# A nanobody against a Streptomyces acyl carrier protein

The target is an acyl carrier protein from Streptomyces, a type of protein that carries growing acyl chains between enzymes.

Target sequence: MTTVLDRVTQILVSHLGVDEGQVTPDTGFKELGMDSLDLVEIIIRFEEEFASEADSGDEFEITDDQARKITTVDDAVTYLKSRGIQDR

Starting nanobody (VHH): QVQLVESGGGSVQAGGSLRLSCAASGVGNRLLAMGWFRQAPGKQREFVAAIIWSPGTTYYADSVKGRFTITRDNAKNTMYLQMDSLKPEDTAVYYCNAYLAVGELDVTRYWGQGTQVTVSS

This is the structural model for those sequences.
């Protein structure tokens, strides 16, 4: 079973080169040293990974305003689940 | 005055090919990535492909892997989508988008007006 948290964590670890232990639900993205390019890469990776699982009634995209409100790992997980993406 | 200008849409028979282009202007040195989404009538807008402007890393939705290829011409700030082995389910309006840096930690996304792709059986 692979949770949304597990998948988000794997994306962050893979693209940022951080240790898995640095990534907890309350870990902040600024704490991980992200810059604007990192943010775009993570947004695109989320869209690639999760877009097919989103609710059929709404467009899946991560807007600028939503990206600014997503400051921790748990914020990202909560947002993705709010779009209908479920633990596997 | 960022502009994204799409071209290359049209109608084609199943199994055929089309090449979409998206030229970005007014982006300066802020351009971080470009990509494509598509929306069929009555469906949600879905991710198709994206390219990180430097170093050129690409991402694809599972439904198009092996059939679509995204590339860029760095000098022209132009992204291309080569669509091969087209299927009727690829019929949609294809939207170009671009991510631009805003300061150190912010980004802004711009969208084109869309170009229609129609694949007939």
């Amino acid at each position: 079973m692979t949770t949304v948290l597990d998948r988000v964590t794997q994306i962050l670890v893979s693209h940022l080169g951080v240790d898995e232990g640095q990534v907890t639900p309350d870990t902040g993205f600024k704490e991980l040293g992200m810059d604007s390019l990192d943010l775009v890469e993570i947004i695109i990776r989320f869209e690639e990974e999760f877009a097919s699982e989103a609710d059929s009634g709404d467009e899946f995209e991560i807007t600028d305003d939503q990206a600014r409100k997503i400051t921790t790992v748990d914020d990202a997980v909560t947002y993705l689940k709010s779009r209908g993406i479920q633990d596997r | 005055q960022v502009q994204l200008v799409e071209s290359g849409g049209g109608s084609v028979q199943a199994g055929g090919s089309l090449r979409l282009s998206c030229a970005a202007s007014g982006v300066g040195n802020r351009l971080l990535a470009m990509g494509w989404f598509r929306q069929a009538p009555g469906k949600q807008r879905e991710f198709v492909a994206a390219i990180i402007w430097s170093p050129g890393t690409t991402y694809y939705a599972d439904s198009v892997k092996g059939r679509f290829t995204i590339t860029r011409d760095n000098a022209k700030n132009t992204m291309y989508l080569q669509m091969d082995s087209l299927k009727p389910e690829d019929t949609a309006v294809y939207y170009c988008n671009a991510y631009l840096a805003v300061g150190e930690l912010d980004v802004t996304r711009y969208w084109g007006q869309g170009t229609q792709v129609t694949v007939s059986s």

The site centres on a target helix running from S36 to E48, which mixes hydrophobic and acidic side chains. Nearby lie an acidic loop and a helical stretch bearing D64 and R68. Numbering is sequential along each chain, with no antibody scheme.

All structures and outcomes here are plausible predictions of a structural model, unverified by experiment. Each variant is built on and compared with the template, the best design so far.

## CDR1, CDR2 and the CDR3 edge

Q: In the binder's CDR2, A50 packs against target I44, and Y59 against target I44, R45 and E48. What does A50I+Y59F do?

A: The modelled interface deteriorates sharply, and no reliable pose emerges. Isoleucine may crowd I44, but the loss of the tyrosine hydroxyl could also matter.

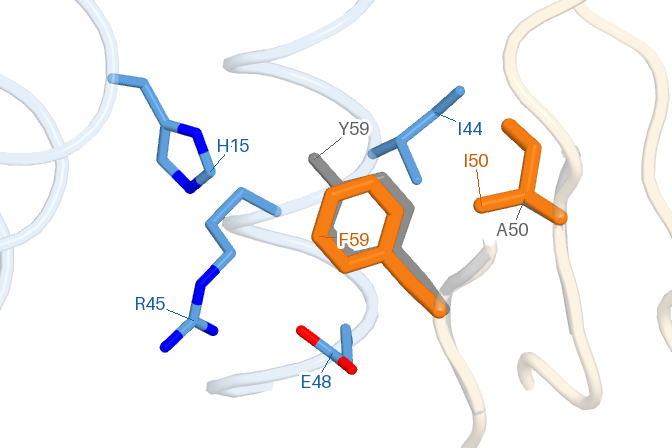
A50I+Y59F laid onto the template's pose near target I44, R45 and E48, with old side chains gray, new ones orange and target residues blue. Only one of the repeated predictions is pictured each time, with dashes for its possible hydrogen bonds; only those that persist from model to model count as bonds in the text.

Q: T108 in CDR3 only grazes target D64 and R68. How does T108N fare?

A: It is predicted to be tolerated, without gain, and is not kept. Asparagine hydrogen-bonds to R68, but binder R109 loses its salt bridge to target E61, perhaps offsetting this.

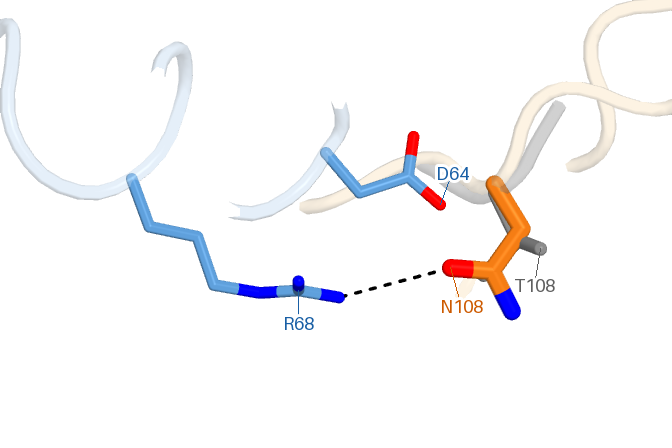
T108N beside target D64 and R68.

Q: What about A50V alone, where alanine meets target I44?

A: The modelled interface deteriorates. Valine still touches I44, but binder F47 and Y60 lose contacts with target E47 and E48, respectively. A branched side chain may hold the neighbouring surface away.

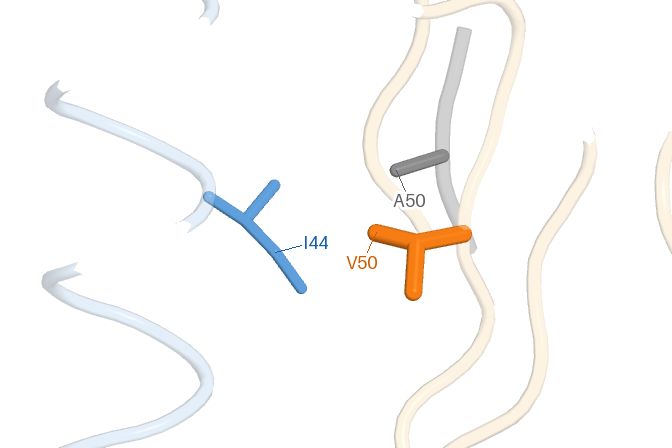
A50V beside target I44.

Q: D106 in CDR3 forms a salt bridge with target R68. Does D106E matter?

A: The prediction is essentially unchanged, so the template stays. Glutamate keeps the bridge and also packs against R68, suggesting that either acid can reach it.

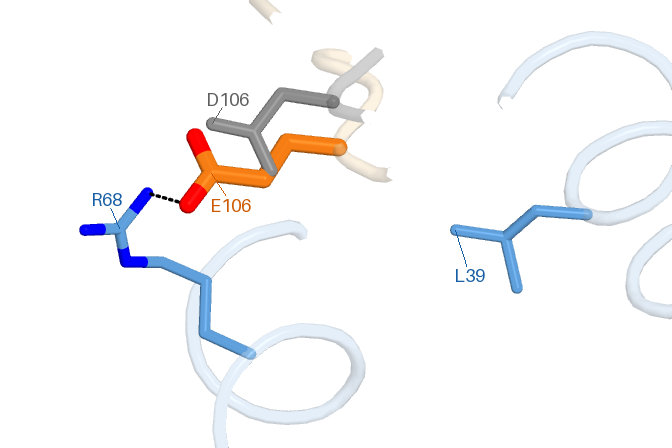
D106E with target L39 and R68.

Q: L32 in CDR1 rests on target S36, L37 and V40, and Y59 on target I44, R45 and E48. What follows from L32F+Y59Q?

A: The pair is predicted to be severely damaging, leaving no dependable pose. Phenylalanine may be too bulky, or glutamine may poorly replace the ring's packing surface.

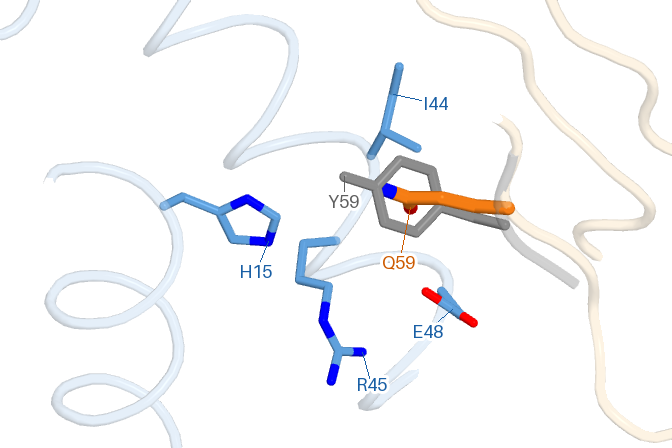
Y59Q near target I44, R45 and E48.

## CDR3 along the central helix

Q: Binder Y99 packs against target V40 and I44 and hydrogen-bonds to target E47. What happens with Y99F?

A: The modelled interface improves, and this variant becomes the template. The bond to E47 disappears, but the ring also reaches target I43, and binder W111 gains a hydrogen bond to target E61. A wholly nonpolar ring probably suits this hydrophobic patch.

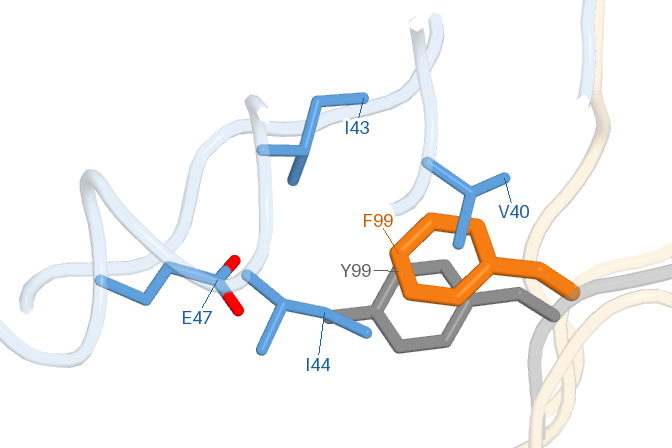
Y99F among target V40, I43, I44 and E47.

Q: P55 in CDR2 has no lasting target contact. V107 in CDR3 touches target S36 and V40, with its backbone bonded to target R68. How does P55S+V107F fare?

A: It is predicted to be advantageous, and both replacements are carried forward. F107 keeps the backbone bond and packs against target L39, V40, I43, D64 and A67, while S55 stays clear of the target. The ring plausibly fills space between the helices, though neither replacement is tested alone.

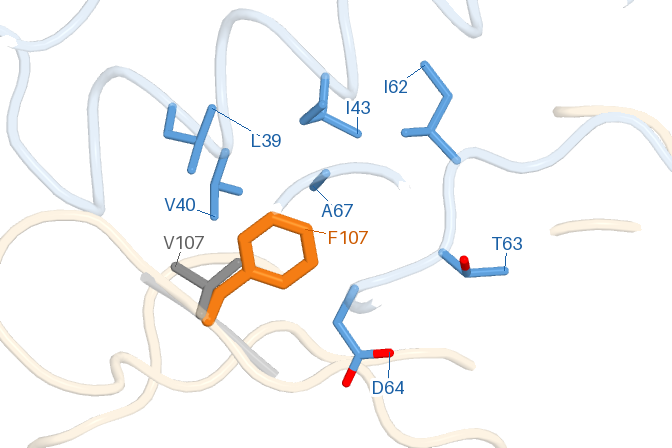
V107F among target L39, V40, I43, D64 and A67.

Q: Binder F107 lies between those helices, while R109 pairs with target E47 and bonds to the backbone of target I62. What does F107K+R109Y do?

A: The modelled interface deteriorates badly, with no credible pose. Placing a charge among hydrophobic residues and removing a salt bridge could each contribute.

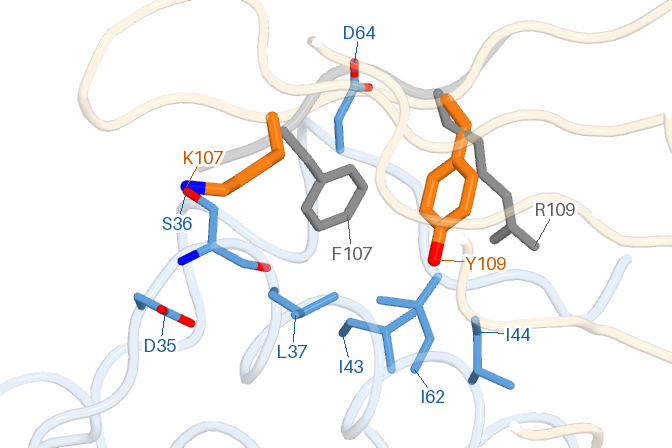
F107K+R109Y laid onto the template's pose near target I43, I44, I62 and D64.

Q: The backbone of G103 in CDR3 hydrogen-bonds to target S36. What comes of G103A?

A: Little changes in the prediction, and glycine stays. Alanine preserves the bond, so a methyl group apparently fits.

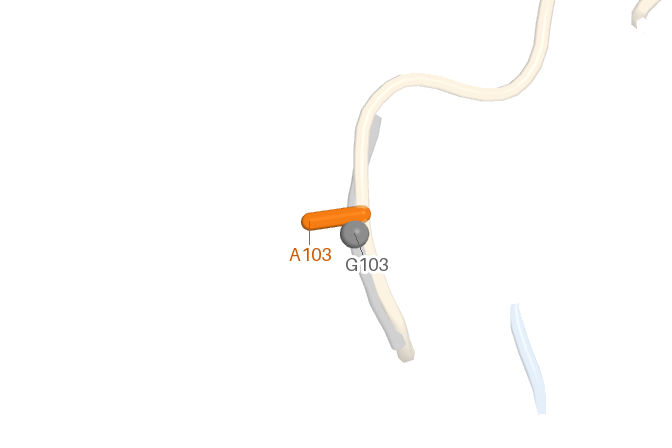
G103A, with no target residue close enough to draw.

Q: Binder T108 still only brushes target D64 and R68. How does T108N fare on the present template?

A: This time the modelled interface improves, and N108 joins the template. Its amide again hydrogen-bonds to R68. The intervening replacements may make that bond more useful, though the contacts do not show how.

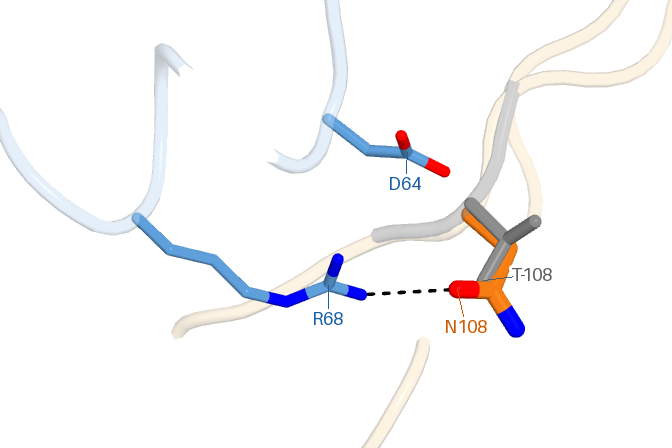
T108N next to target D64 and R68.

Q: Binder F107 covers target L39, V40, I43, D64 and A67, and N108 bonds to target R68. What about F107P+N108T?

A: The predicted damage is large. Proline touches only L39 and V40, both positions lose their bonds to R68, and binder E104 lets go of target S36. Reduced packing and a constrained backbone may add to the loss of asparagine.

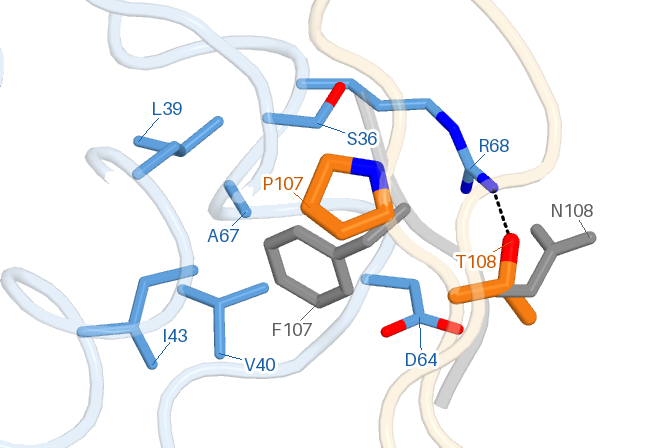
F107P+N108T with target L39, V40, I43 and R68.

## CDR3 and CDR2 across the site

Q: L105 in CDR3 nestles against target F29, K30, M34, D35 and L39, with its backbone bonded to target S36. What does L105V do?

A: The modelled interface deteriorates greatly. Valine keeps the backbone bond but loses all of that packing. Being one carbon shorter and branching nearer the backbone, it probably cannot reach into the pocket.

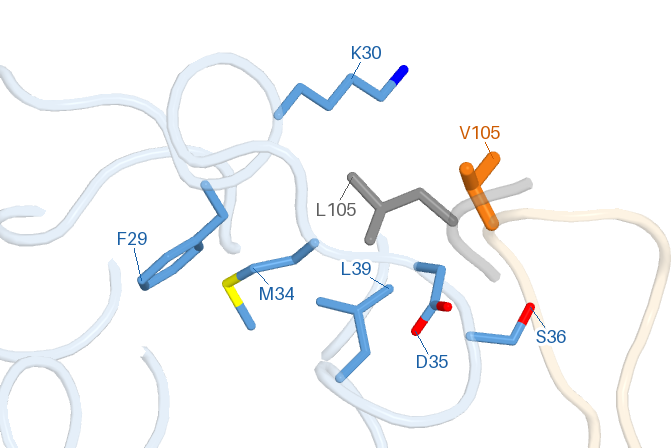
L105V by target F29, K30, M34, D35 and L39.

Q: Binder F99 now touches target V40 and I44. What happens with F99Y?

A: It is predicted to be damaging, although tyrosine keeps both contacts and restores the hydrogen bond to target E47. That bond may not repay the cost of stripping water from the hydroxyl.

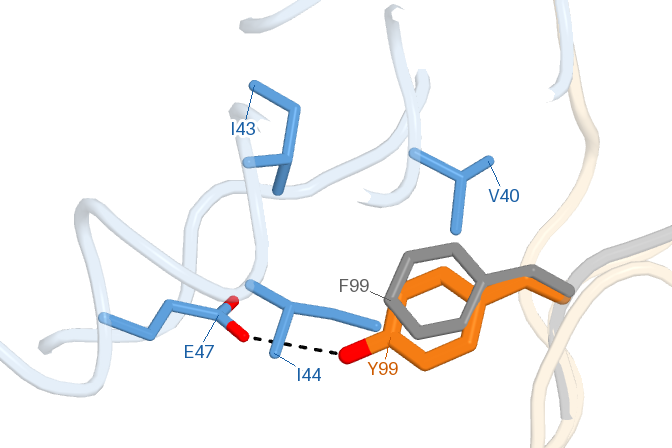
F99Y among target V40, I43, I44 and E47.

Q: With binder F107 between the helices and N108 bonded to target R68, how does F107S+N108D fare?

A: The modelled interface deteriorates steeply, and the binder shifts. Serine bonds to target E41 instead, while aspartate finds no stable partner. Losing the ring may unseat the loop, and target D64 could repel the added acid.

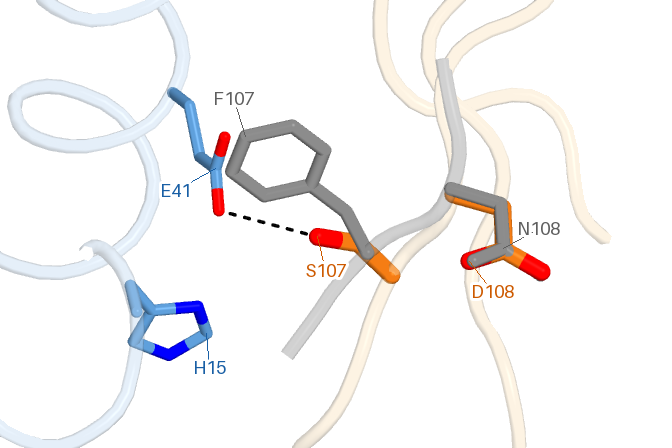
F107S+N108D near target H15 and E41, with the old binder laid onto the new pose.

Q: I52 in CDR2 leans on target E41, and binder N108 bonds to target R68. What follows from I52V+N108T?

A: Together they are predicted to be very damaging. Valine still touches E41, but threonine makes no bond to R68. Undoing the earlier gain at 108 probably contributes, though these contacts hardly explain so large a drop.

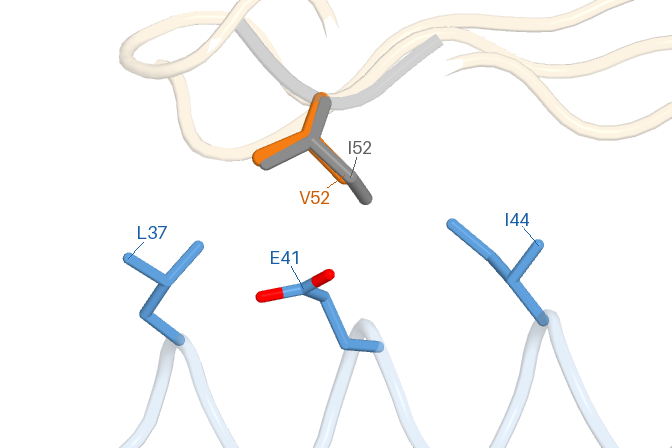
I52V near target L37, E41 and I44.

Q: A101 in CDR3 makes only glancing contact with target S36. Does A101N matter?

A: It is predicted to be tolerated, but brings no gain and is not adopted. Asparagine likewise only skims S36, suggesting a peripheral position, although binder E104 loses its bonds to that serine.

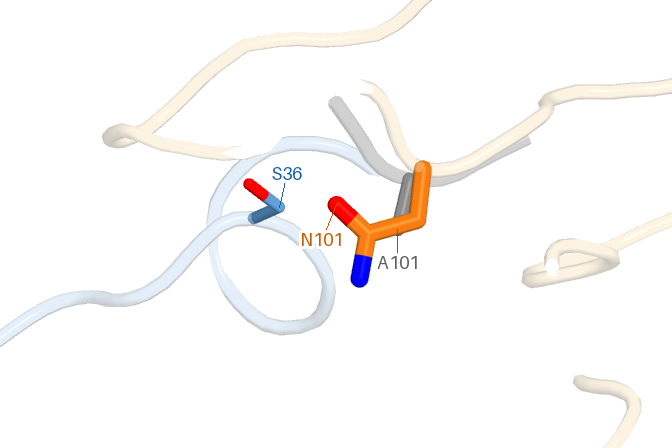
A101N beside target S36.

Q: Binder G103 meets target S36 through its backbone. What does G103S do?

A: The modelled interface deteriorates. The bond survives, but binder L105 loses target K30 and M34, and binder L32 loses target V40. Since alanine is tolerated, serine's hydroxyl may be what disturbs the loop.

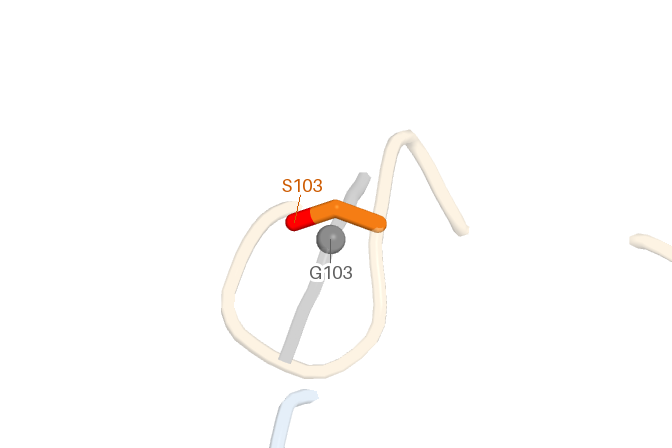
G103S, with no target residue near enough to show.

Q: Binder F99 covers target V40 and I44, and F107 spans target L39 to A67 across the helices. How does F99Y+F107V fare?

A: Heavy damage is predicted. Tyrosine regains target E47, while valine touches only target S36 and V40 and lacks the backbone bond to target R68. F99Y alone costs less, so losing the ring at 107 probably deepens the drop.

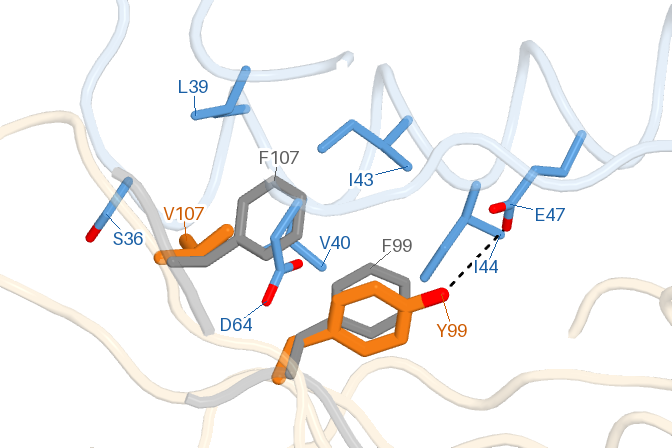
F99Y+F107V with target S36, V40, I43, I44 and E47.

Q: Binder L105 sits by target F29 and M34, and F107 by target L39 and I43. What comes of L105P+F107W?

A: The modelled interface deteriorates drastically, and the pose moves. Proline's backbone bonds to target R45, and tryptophan lies on target E41, I44 and R45. Proline may distort the loop, or tryptophan may be too large for the original space.

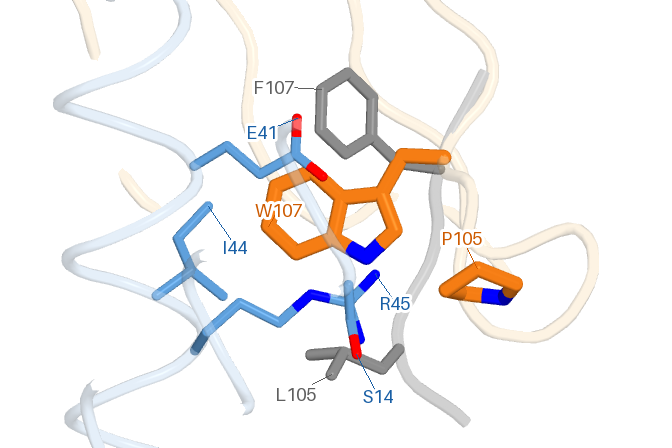
L105P+F107W near target E41, I44 and R45, with the old binder laid onto the new pose.

## What this target wants

The best design carries P55S+Y99F+V107F+T108N. Its interface is modelled with confidence and is predicted to be far better than the starting one.

Final sequence: QVQLVESGGGSVQAGGSLRLSCAASGVGNRLLAMGWFRQAPGKQREFVAAIIWSSGTTYYADSVKGRFTITRDNAKNTMYLQMDSLKPEDTAVYYCNAFLAVGELDFNRYWGQGTQVTVSS

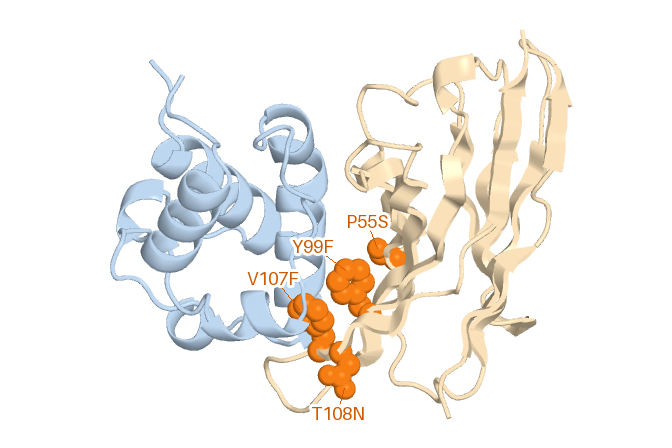
The whole final complex, with the target pale blue, the binder pale orange and side chains that differ from the start as orange spheres.

The predictions favor a hydrophobic CDR3 core: leucine at 105 reaching target F29, M34 and L39, phenylalanine at 107 between the helices, and phenylalanine at 99 over target V40 and I44. Around it, they favor an acid at 106 and, with that core in place, asparagine at 108, both facing target R68. Binder R109 pairs with target E47, and the CDR3 backbone holds target S36.

They also favor keeping alanine at binder position 50 and glycine or alanine at 103. Binder L32, I52, Y59 and R109 are sensible to retain, though each is changed only in a pair. The predictions argue against shortening 105, adding a hydroxyl at 99 or 103, and adding bulk at 50. Every variant that replaces F107 is modelled as much worse, although each also carries a second replacement.